# Substitutions in a nanobody designed against yeast YDL144C

The target was the uncharacterized protein YDL144C from *Saccharomyces cerevisiae*.

Target sequence: MSRILVIGAGGVGVITALSLWLKKESDVSLVVRSDYDRVLKHGYTIESCDYGRLEGWRPHHIYSSVEDAASAADNQGYNYIVVTTKNIIDGPVNSRVSNIIRPVLEKNKELHGPQLTTHILLVQNGIDIEKEIWAEFPREQYRYTVLSGIQLIGSTKIGSGHISQVGQDHLSCGAFDPQDAAAIQAANDFVRMYSNEGQNFVEFDPRVRYSRWKKLLYNAAINTSTALVGLDVPRCLEFGVNKKSTEIEVFHPAMREIIAIAASEGIIIEEEFITMFTEITRKKVFKPSMCVDCEKGQLMELEVILGNPIRIAKRNGVATPTLSILYNLLVLVQAKLKERKGLLKFDEKTATLVDE

Starting nanobody (VHH), numbered sequentially along the chain: QLQLVESGGGLVQAGGSLRLSCTASGSTYAMGWFRQGPGKEREFVASISYSGGSTYYADSVKGRFTISRDNAKNTLYLQMNSLKSEDTAVYYCARPDYYEGWSFDYWGKGTRVTVSS

The predicted pose of the binder on its target:
Amino acid sequence: MSRILVIGAGGVGVITALSLWLKKESDVSLVVRSDYDRVLKHGYTIESCDYGRLEGWRPHHIYSSVEDAASAADNQGYNYIVVTTKNIIDGPVNSRVSNIIRPVLEKNKELHGPQLTTHILLVQNGIDIEKEIWAEFPREQYRYTVLSGIQLIGSTKIGSGHISQVGQDHLSCGAFDPQDAAAIQAANDFVRMYSNEGQNFVEFDPRVRYSRWKKLLYNAAINTSTALVGLDVPRCLEFGVNKKSTEIEVFHPAMREIIAIAASEGIIIEEEFITMFTEITRKKVFKPSMCVDCEKGQLMELEVILGNPIRIAKRNGVATPTLSILYNLLVLVQAKLKERKGLLKFDEKTATLVDE
Amino acid sequence: QLQLVESGGGLVQAGGSLRLSCTASGSTYAMGWFRQGPGKEREFVASISYSGGSTYYADSVKGRFTISRDNAKNTLYLQMNSLKSEDTAVYYCARPDYYEGWSFDYWGKGTRVTVSS
Repeated sequence: MSRILVIGAGGVGVITALSLWLKKESDVSLVVRSDYDRVLKHGYTIESCDYGRLEGWRPHHIYSSVEDAASAADNQGYNYIVVTTKNIIDGPVNSRVSNIIRPVLEKNKELHGPQLTTHILLVQNGIDIEKEIWAEFPREQYRYTVLSGIQLIGSTKIGSGHISQVGQDHLSCGAFDPQDAAAIQAANDFVRMYSNEGQNFVEFDPRVRYSRWKKLLYNAAINTSTALVGLDVPRCLEFGVNKKSTEIEVFHPAMREIIAIAASEGIIIEEEFITMFTEITRKKVFKPSMCVDCEKGQLMELEVILGNPIRIAKRNGVATPTLSILYNLLVLVQAKLKERKGLLKFDEKTATLVDE
Repeated sequence: QLQLVESGGGLVQAGGSLRLSCTASGSTYAMGWFRQGPGKEREFVASISYSGGSTYYADSVKGRFTISRDNAKNTLYLQMNSLKSEDTAVYYCARPDYYEGWSFDYWGKGTRVTVSS
């Protein structure tokens, strides 16, 4: 029976833990930060279009921190670490994924040495998100694989211990390194452990880099634009000049730039996906996730969605005029959010940032 | 190659009932019913999980319409009771797009429902 630690107890993380728990093939642990006491006493209330209504639900184990999960007296080592947190690499240093997972990797190594390979599944948006893991954990010192999870789900924490899922759970899981046989096997095993006989849709992804670059068309053009202006997709499209300028002058050029960057990395994304992604939410009057995060005063996944592709473009000599404007304006929005959270301080007397 | 074929539409008096069917030729997983009234945009009506354990309804039909499925026959149903003239529409069964929220990648040709007063 696989031992799985799910890190992040938002809408995605709780439904991920629930799906694994329902399959009855895994020992499921969940890290529950601010909601820990509420969930310990009362469990979750879950209203799921896939899994029904549950009251008082808990996975097999809950912990208030990753450190507590790692140091638990009955910890026999985790086979999988599933990371569902937002990846804010321009945030506080302790929020880096490598720092979040380090206690578990160290404990697994202490308990099992080279006998346990730890499978790190990143269920996070963006590209190049695996590279921090490879840089921080040398393979001569740690036994692990890095897996990609692309999860398309309409699941939201609507209150402490209360999850509402209105969009069916769709997970694509694959290996970041397509030459790593152990990672490929681990991804296929996770697909099997996650599948719930048609209640959800889960598949092995043999082309993780392609899939992440393709999804980036939507994220880099539409999530970013809606977050910048605080509008849903239908309003962005209808409010454009002649009801056309947003898609013709903003969405499509941004998507073409992503396609060009991907091509410079050897990844060919079909041009028809520009139209497909422009149309899939044209008639859906609600806001994409980055827009929602911004409106809640939460930091955005700005670097993994825009910063990383722009850095690749600069290295490869690909022009990104549209993406660069979006990125630089959103850097200011992100700074505004950080100031509100006390992570930046501006001295109005000197008109400069304060180093503390 | 998923093909979706709706049937069961027709003319019915207000307050009456009608049952729509949708037969699928391939894998269906979660499924939904949608409708488009005269001069209106296409709108969501109801959805159901593969197991049938979870259902969701638009507020305008909640309590009057029931979605169900028979997986042995690969068939989706919509029982429509207490019909109103506002329910007059072409009804489509569809598989929602799972990549970026609610959108459609497969859908049938539709069946017409006319509710007379």

All structures and changes in binding described here were predicted computationally, not observed in experiments.

## 1. R95A, D97E and S103T

The first candidate combined R95A, D97E and S103T and ranked as poorly as the starting nanobody, which remained the parent sequence. The substitutions removed a positive charge and enlarged two side chains in CDR3, the third antigen-binding loop. Neither molecule could be placed reliably on the target.

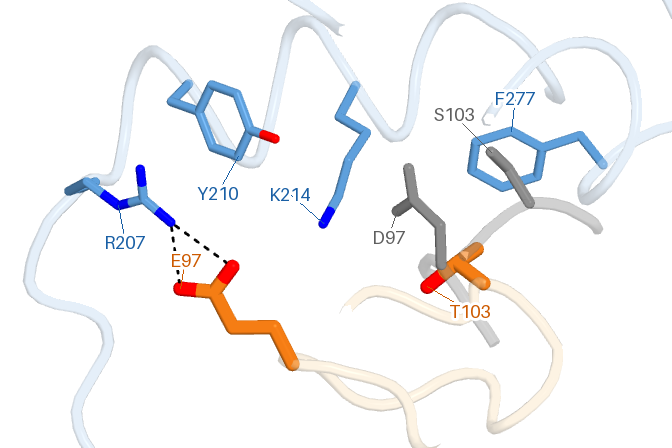
D97E and S103T near target Arg207, Tyr210, Lys214 and Phe277, with the old binder overlaid on the new pose (old side chains gray, new orange, target residues blue). Each close-up shows one of several predicted models, with close polar atoms joined by dashes; some don't hold up in repeat predictions, and the text doesn't count them.

## 2. R95A and S103D

Pairing R95A with S103D was predicted to be neutral. A more acidic CDR3 still gave no credible binding mode, and the parent sequence was kept.

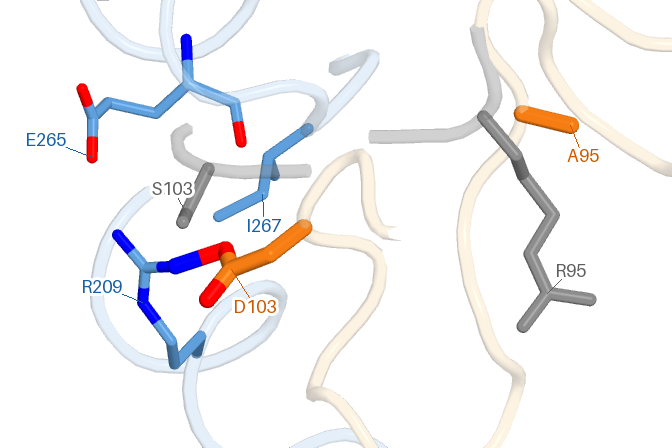
Overlay showing S103D and R95A with target Arg209, Glu265 and Ile267.

## 3. R95A, P96G and D97S

R95A, P96G and D97S brought no predicted change and were not retained. Smaller residues probably loosened the base of CDR3, but the nanobody's position remained undefined.

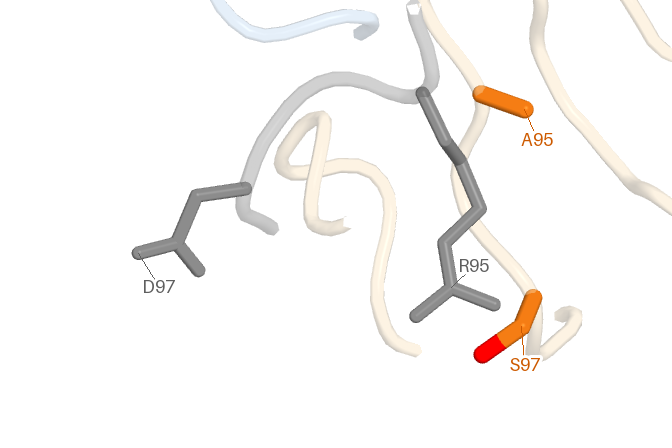
Overlay showing D97S and R95A, with no target residue near enough to draw.

## 4. Y50S, S54K, R95A and P96R

The candidate carrying Y50S, S54K, R95A and P96R ranked higher and became the parent sequence. A defined interface appeared. In CDR2, Lys54 lay against target Ile268 and formed a salt bridge with target Glu270, an arrangement suited to lysine's aliphatic stem and charged tip. In CDR3, Arg96 rested on target Gly266 and hydrogen-bonded to its backbone. Binder Ser50 and Ala95 made no persistent contact. The basic residues were plausible contributors, although no substitution was tested alone.

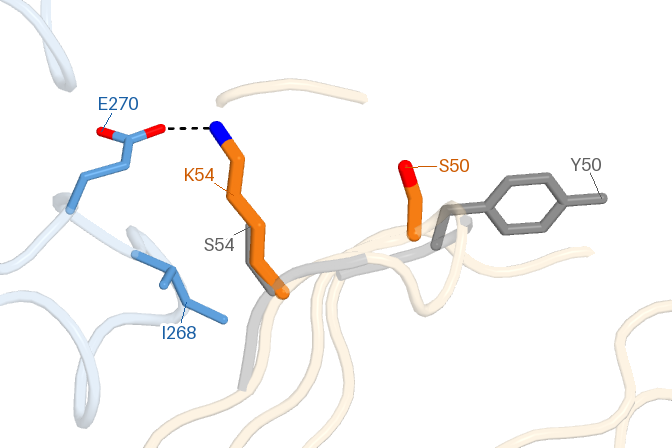
Overlay showing S54K and Y50S with target Ile268 and Glu270.

## 5. S50Y and R96P

The reversions S50Y and R96P were predicted to be deleterious and were discarded. The defined binding mode disappeared, including the contact of Arg96 with target Gly266. Binder Lys54 and Ala95 were thus insufficient to sustain it.

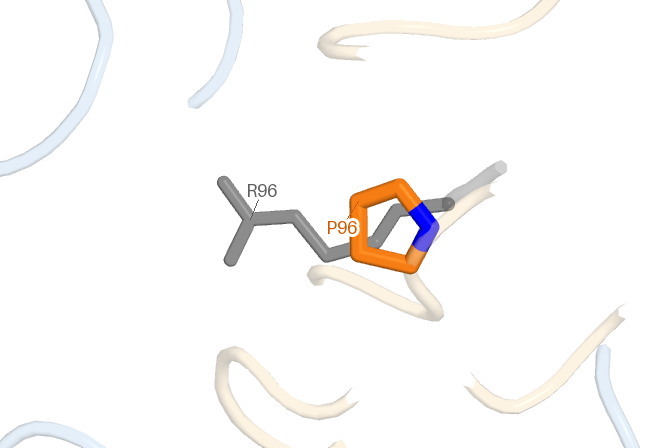
Overlay showing R96P, with no target residue near enough to draw.

## 6. K54M, Y56V and E100L

With K54M, Y56V and E100L, predicted affinity was lower, and the parent sequence stood. In the parent, Lys54 and Glu100 formed salt bridges with target Glu270 and Arg207, respectively, while Tyr56 covered Ile259, Ala260 and Ala263 on a target helix. The candidate had no reliable placement, perhaps because its nonpolar replacements offered neither the charges nor the broad ring.

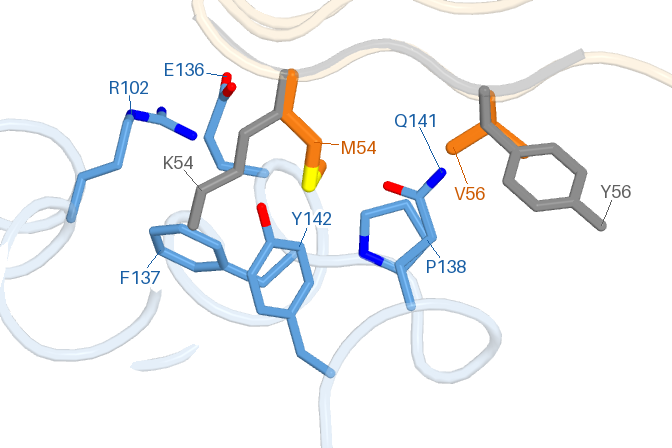
Overlay showing K54M and Y56V with target Arg102, Glu136, Phe137, Pro138, Gln141 and Tyr142.

## 7. S50G, K54R and R96P

Together, S50G, K54R and R96P produced a predicted loss and were dropped. Although binder position 54 stayed positive, no dependable interface formed. Proline at 96 was again a suspect, since it restricts the backbone and cannot donate a hydrogen bond.

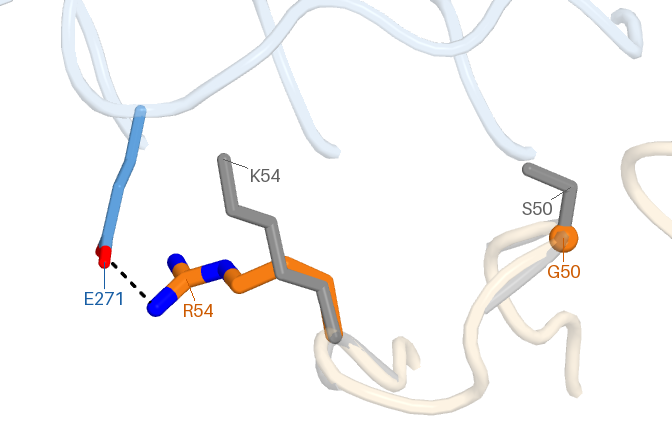
Overlay showing K54R and S50G with target Glu271.

## 8. S47V, S50G and R96P

A candidate with S47V, S50G and R96P was probably less likely to bind, by the model, and was not adopted. The parent's Ser47 and Arg96 had hydrogen-bonded to the target backbone at Ala263 and Gly266, respectively. Like every earlier sequence containing Pro96, this one lacked a trustworthy orientation.

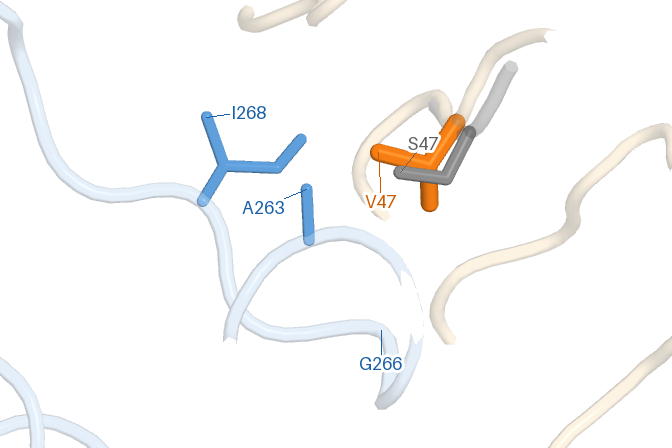
S47V with target Ala263, Gly266 and Ile268.

## 9. S47V, S50G, A58V and D97G

S47V, S50G, A58V and D97G gave a large predicted gain and were carried forward. Val47 exchanged serine's hydrogen bond for nonpolar contact with target Ala263 and Ile268, a patch suited to a small hydrophobic side chain. Binder positions 50, 58 and 97 had no lasting contact before or after, but may have influenced the nanobody's shape, so valine could not be credited alone. The preceding candidate also carried Val47 and Gly50, casting further suspicion on Pro96.

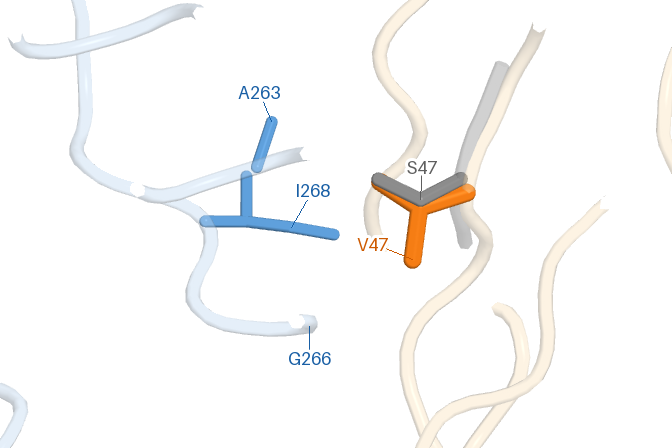
S47V beside target Ala263, Gly266 and Ile268.

## 10. G50S

G50S alone was predicted to be roughly neutral, and Gly50 was retained. Neither residue engaged the target steadily, though contacts shifted elsewhere. Target Gln179 gained a hydrogen bond from binder Tyr29 and lost its packing with Tyr98, while binder Tyr99 shifted its packing from target Arg207 to Asp177 and Pro178. Arg96 lost its hydrogen bond to target Gly266, suggesting that this bond was dispensable or compensated.

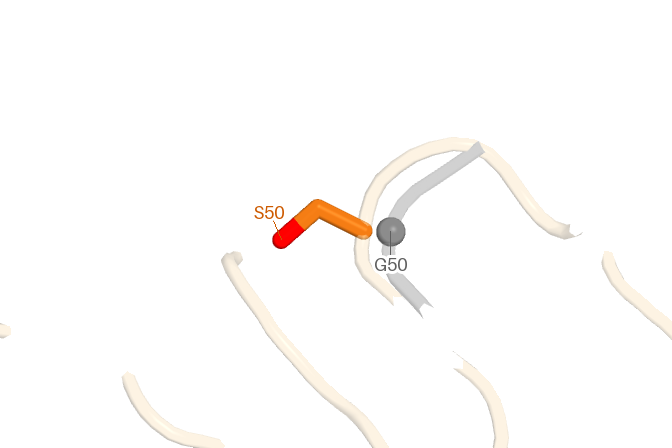
G50S, with no target residue near enough to draw.

## 11. A30S and W102R

A30S with W102R was predicted to be beneficial, establishing a new parent sequence. Ser30 preserved alanine's contact with target Gly266 and added a hydrogen bond to its backbone, which glycine leaves accessible. Arg102 lay against target Trp134, as tryptophan had, but lost the backbone hydrogen bond to target Arg209. Arginine can interact favorably with aromatic rings, so either substitution might have been responsible.

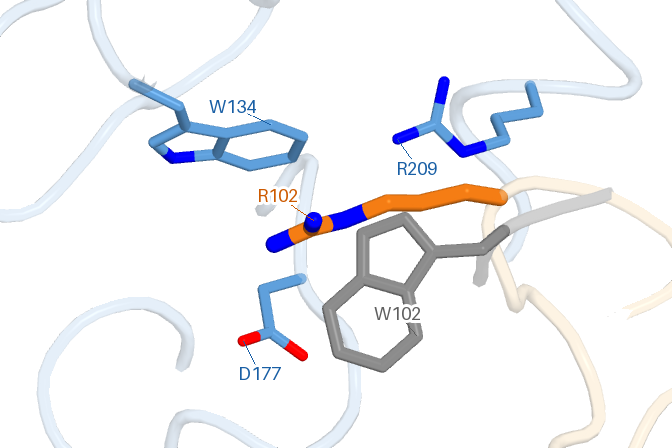
W102R with target Trp134, Asp177 and Arg209.

## 12. Y29E, S30A and R102W

The combination of Y29E, S30A and R102W ranked lower and was set aside. Binder position 29 made no stable contact in either form. Trp102 touched target Glu130, Trp134, Phe176 and Arg209 and recovered its backbone hydrogen bond. This broader footprint was apparently outweighed: Ala30 could not hydrogen-bond to target Gly266 as serine had, and binder Glu43, Arg96 and Tyr98 no longer packed against target Gly317, Gly266 and Gln179, respectively.

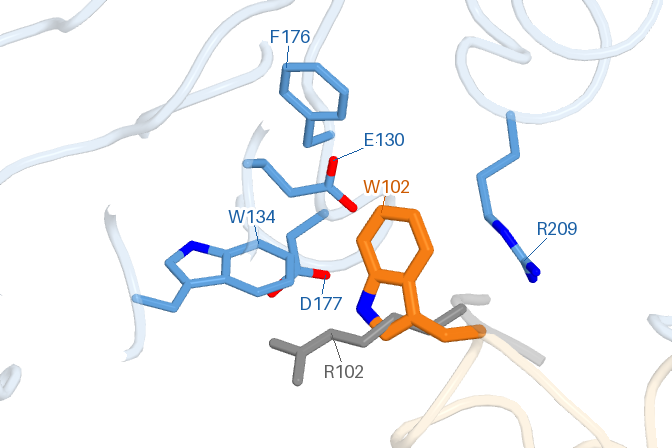
R102W with target Glu130, Trp134, Phe176, Asp177 and Arg209.

## 13. S30A, Y98S and R102W

S30A, Y98S and R102W lowered predicted affinity, leaving the parent sequence unchanged. Tyr98 had both leaned on and hydrogen-bonded to target Gln179, which the shorter serine scarcely reached. Trp102 regained its backbone bond to target Arg209, but target Gly266 again lost the Ser30 hydrogen bond and Arg96 packing. These effects could not be separated.

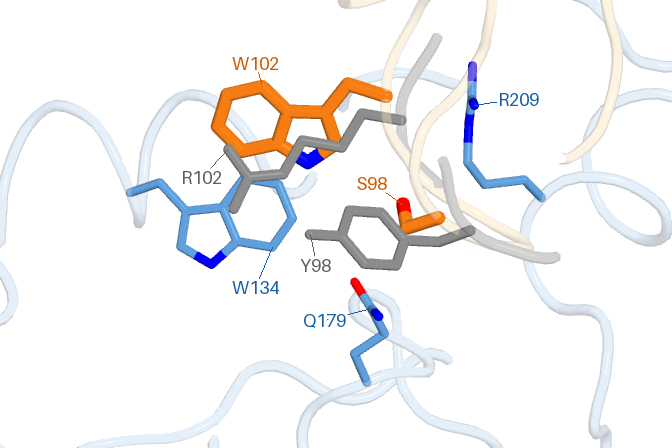
R102W and Y98S with target Trp134, Gln179 and Arg209.

## 14. G101Q and R102E

Introducing G101Q and R102E caused a large predicted loss, and neither was kept. Gln101 maintained the backbone bond to target Arg209 and added contact with Trp134 and Asp177. Glu102 left target Trp134 for a salt bridge with Lys131. Binder Tyr98 and Tyr99 rearranged around target Gln179, and Ser103 bonded to target Glu265, but Arg96 disengaged from target Gly266. The new interactions seemingly came at the cost of a better seating of CDR3.

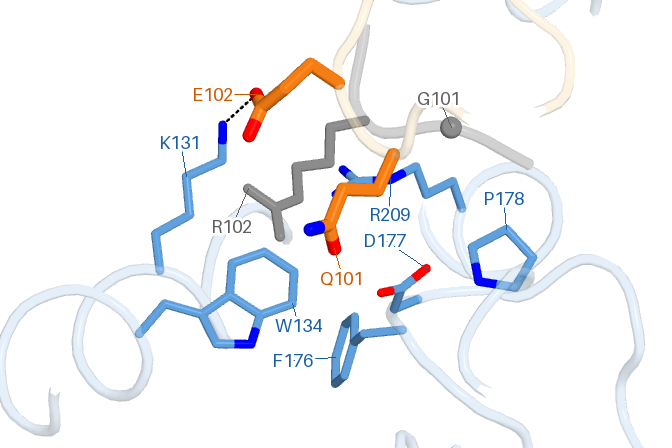
G101Q and R102E with target Lys131, Trp134, Phe176, Asp177, Pro178 and Arg209.

## 15. I48Y, Y98R and E100V

The candidate bearing I48Y, Y98R and E100V ranked far lower and was rejected. Tyr48 lost isoleucine's marginal contact with target Ile268, and Arg98 only grazed target Asp177 and Gln179. Glu100 had contacted target Pro178 and Arg207 and hydrogen-bonded to the Arg209 backbone; valine, lacking a side-chain acceptor, met target Trp134 instead. Despite some new contacts, binder Gly101 lost its bond to target Arg209 and Arg96 left target Gly266, suggesting a wider disturbance of CDR3.

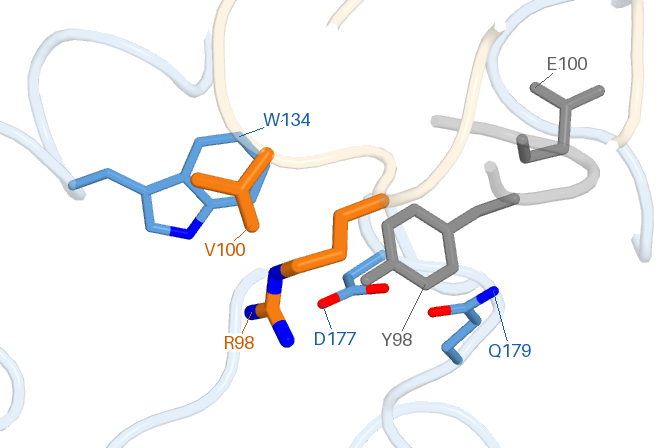
Overlay showing E100V and Y98R with target Trp134, Asp177 and Gln179.

## The resulting design and the target's preferences

Candidate 11 was the best overall, ranking far above the start with a confidently predicted interface. It carried A30S, S47V, Y50G, S54K, A58V, R95A, P96R, D97G and W102R.

Final sequence: QLQLVESGGGLVQAGGSLRLSCTASGSTYSMGWFRQGPGKEREFVAVISGSGGKTYYVDSVKGRFTISRDNAKNTLYLQMNSLKSEDTAVYYCAARGYYEGRSFDYWGKGTRVTVSS

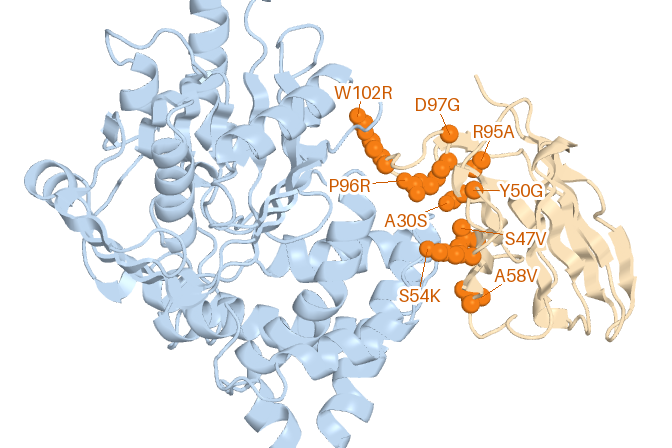
The final complex, with the target pale blue, the binder pale orange and side chains differing from the start as orange spheres.

The predictions favored a binder covering target residues Ile259 to Glu270 with mixed chemistry. Small, hydrophobic Val47 and aromatic Phe44, Tyr56 and Phe104 supplied packing, the hydrogen-bond donors Ser30 and Arg96 met the backbone of target Gly266, and positively charged Lys54 paired with target Glu270. Binder Phe34, Glu43 and Phe44 extended the interface over target Asn316 to Val318.

Further along CDR3, the predictions favored tyrosines at 98 and 99 against target Gln179 and Arg207, acidic Glu100 and compact Gly101 beside target Arg209, and Arg102 against target Trp134. Binder position 50 accepted either glycine or serine.

They disfavored combinations that put proline at 96, serine or arginine at 98, a nonpolar residue at 100 or glutamate at 102, and those that stripped away the Lys54 charge and Tyr56 ring. Extra contacts did not rescue candidates in which Arg96 stopped resting on target Gly266. Because most substitutions were made in groups, these preferences for individual residues remained inferences.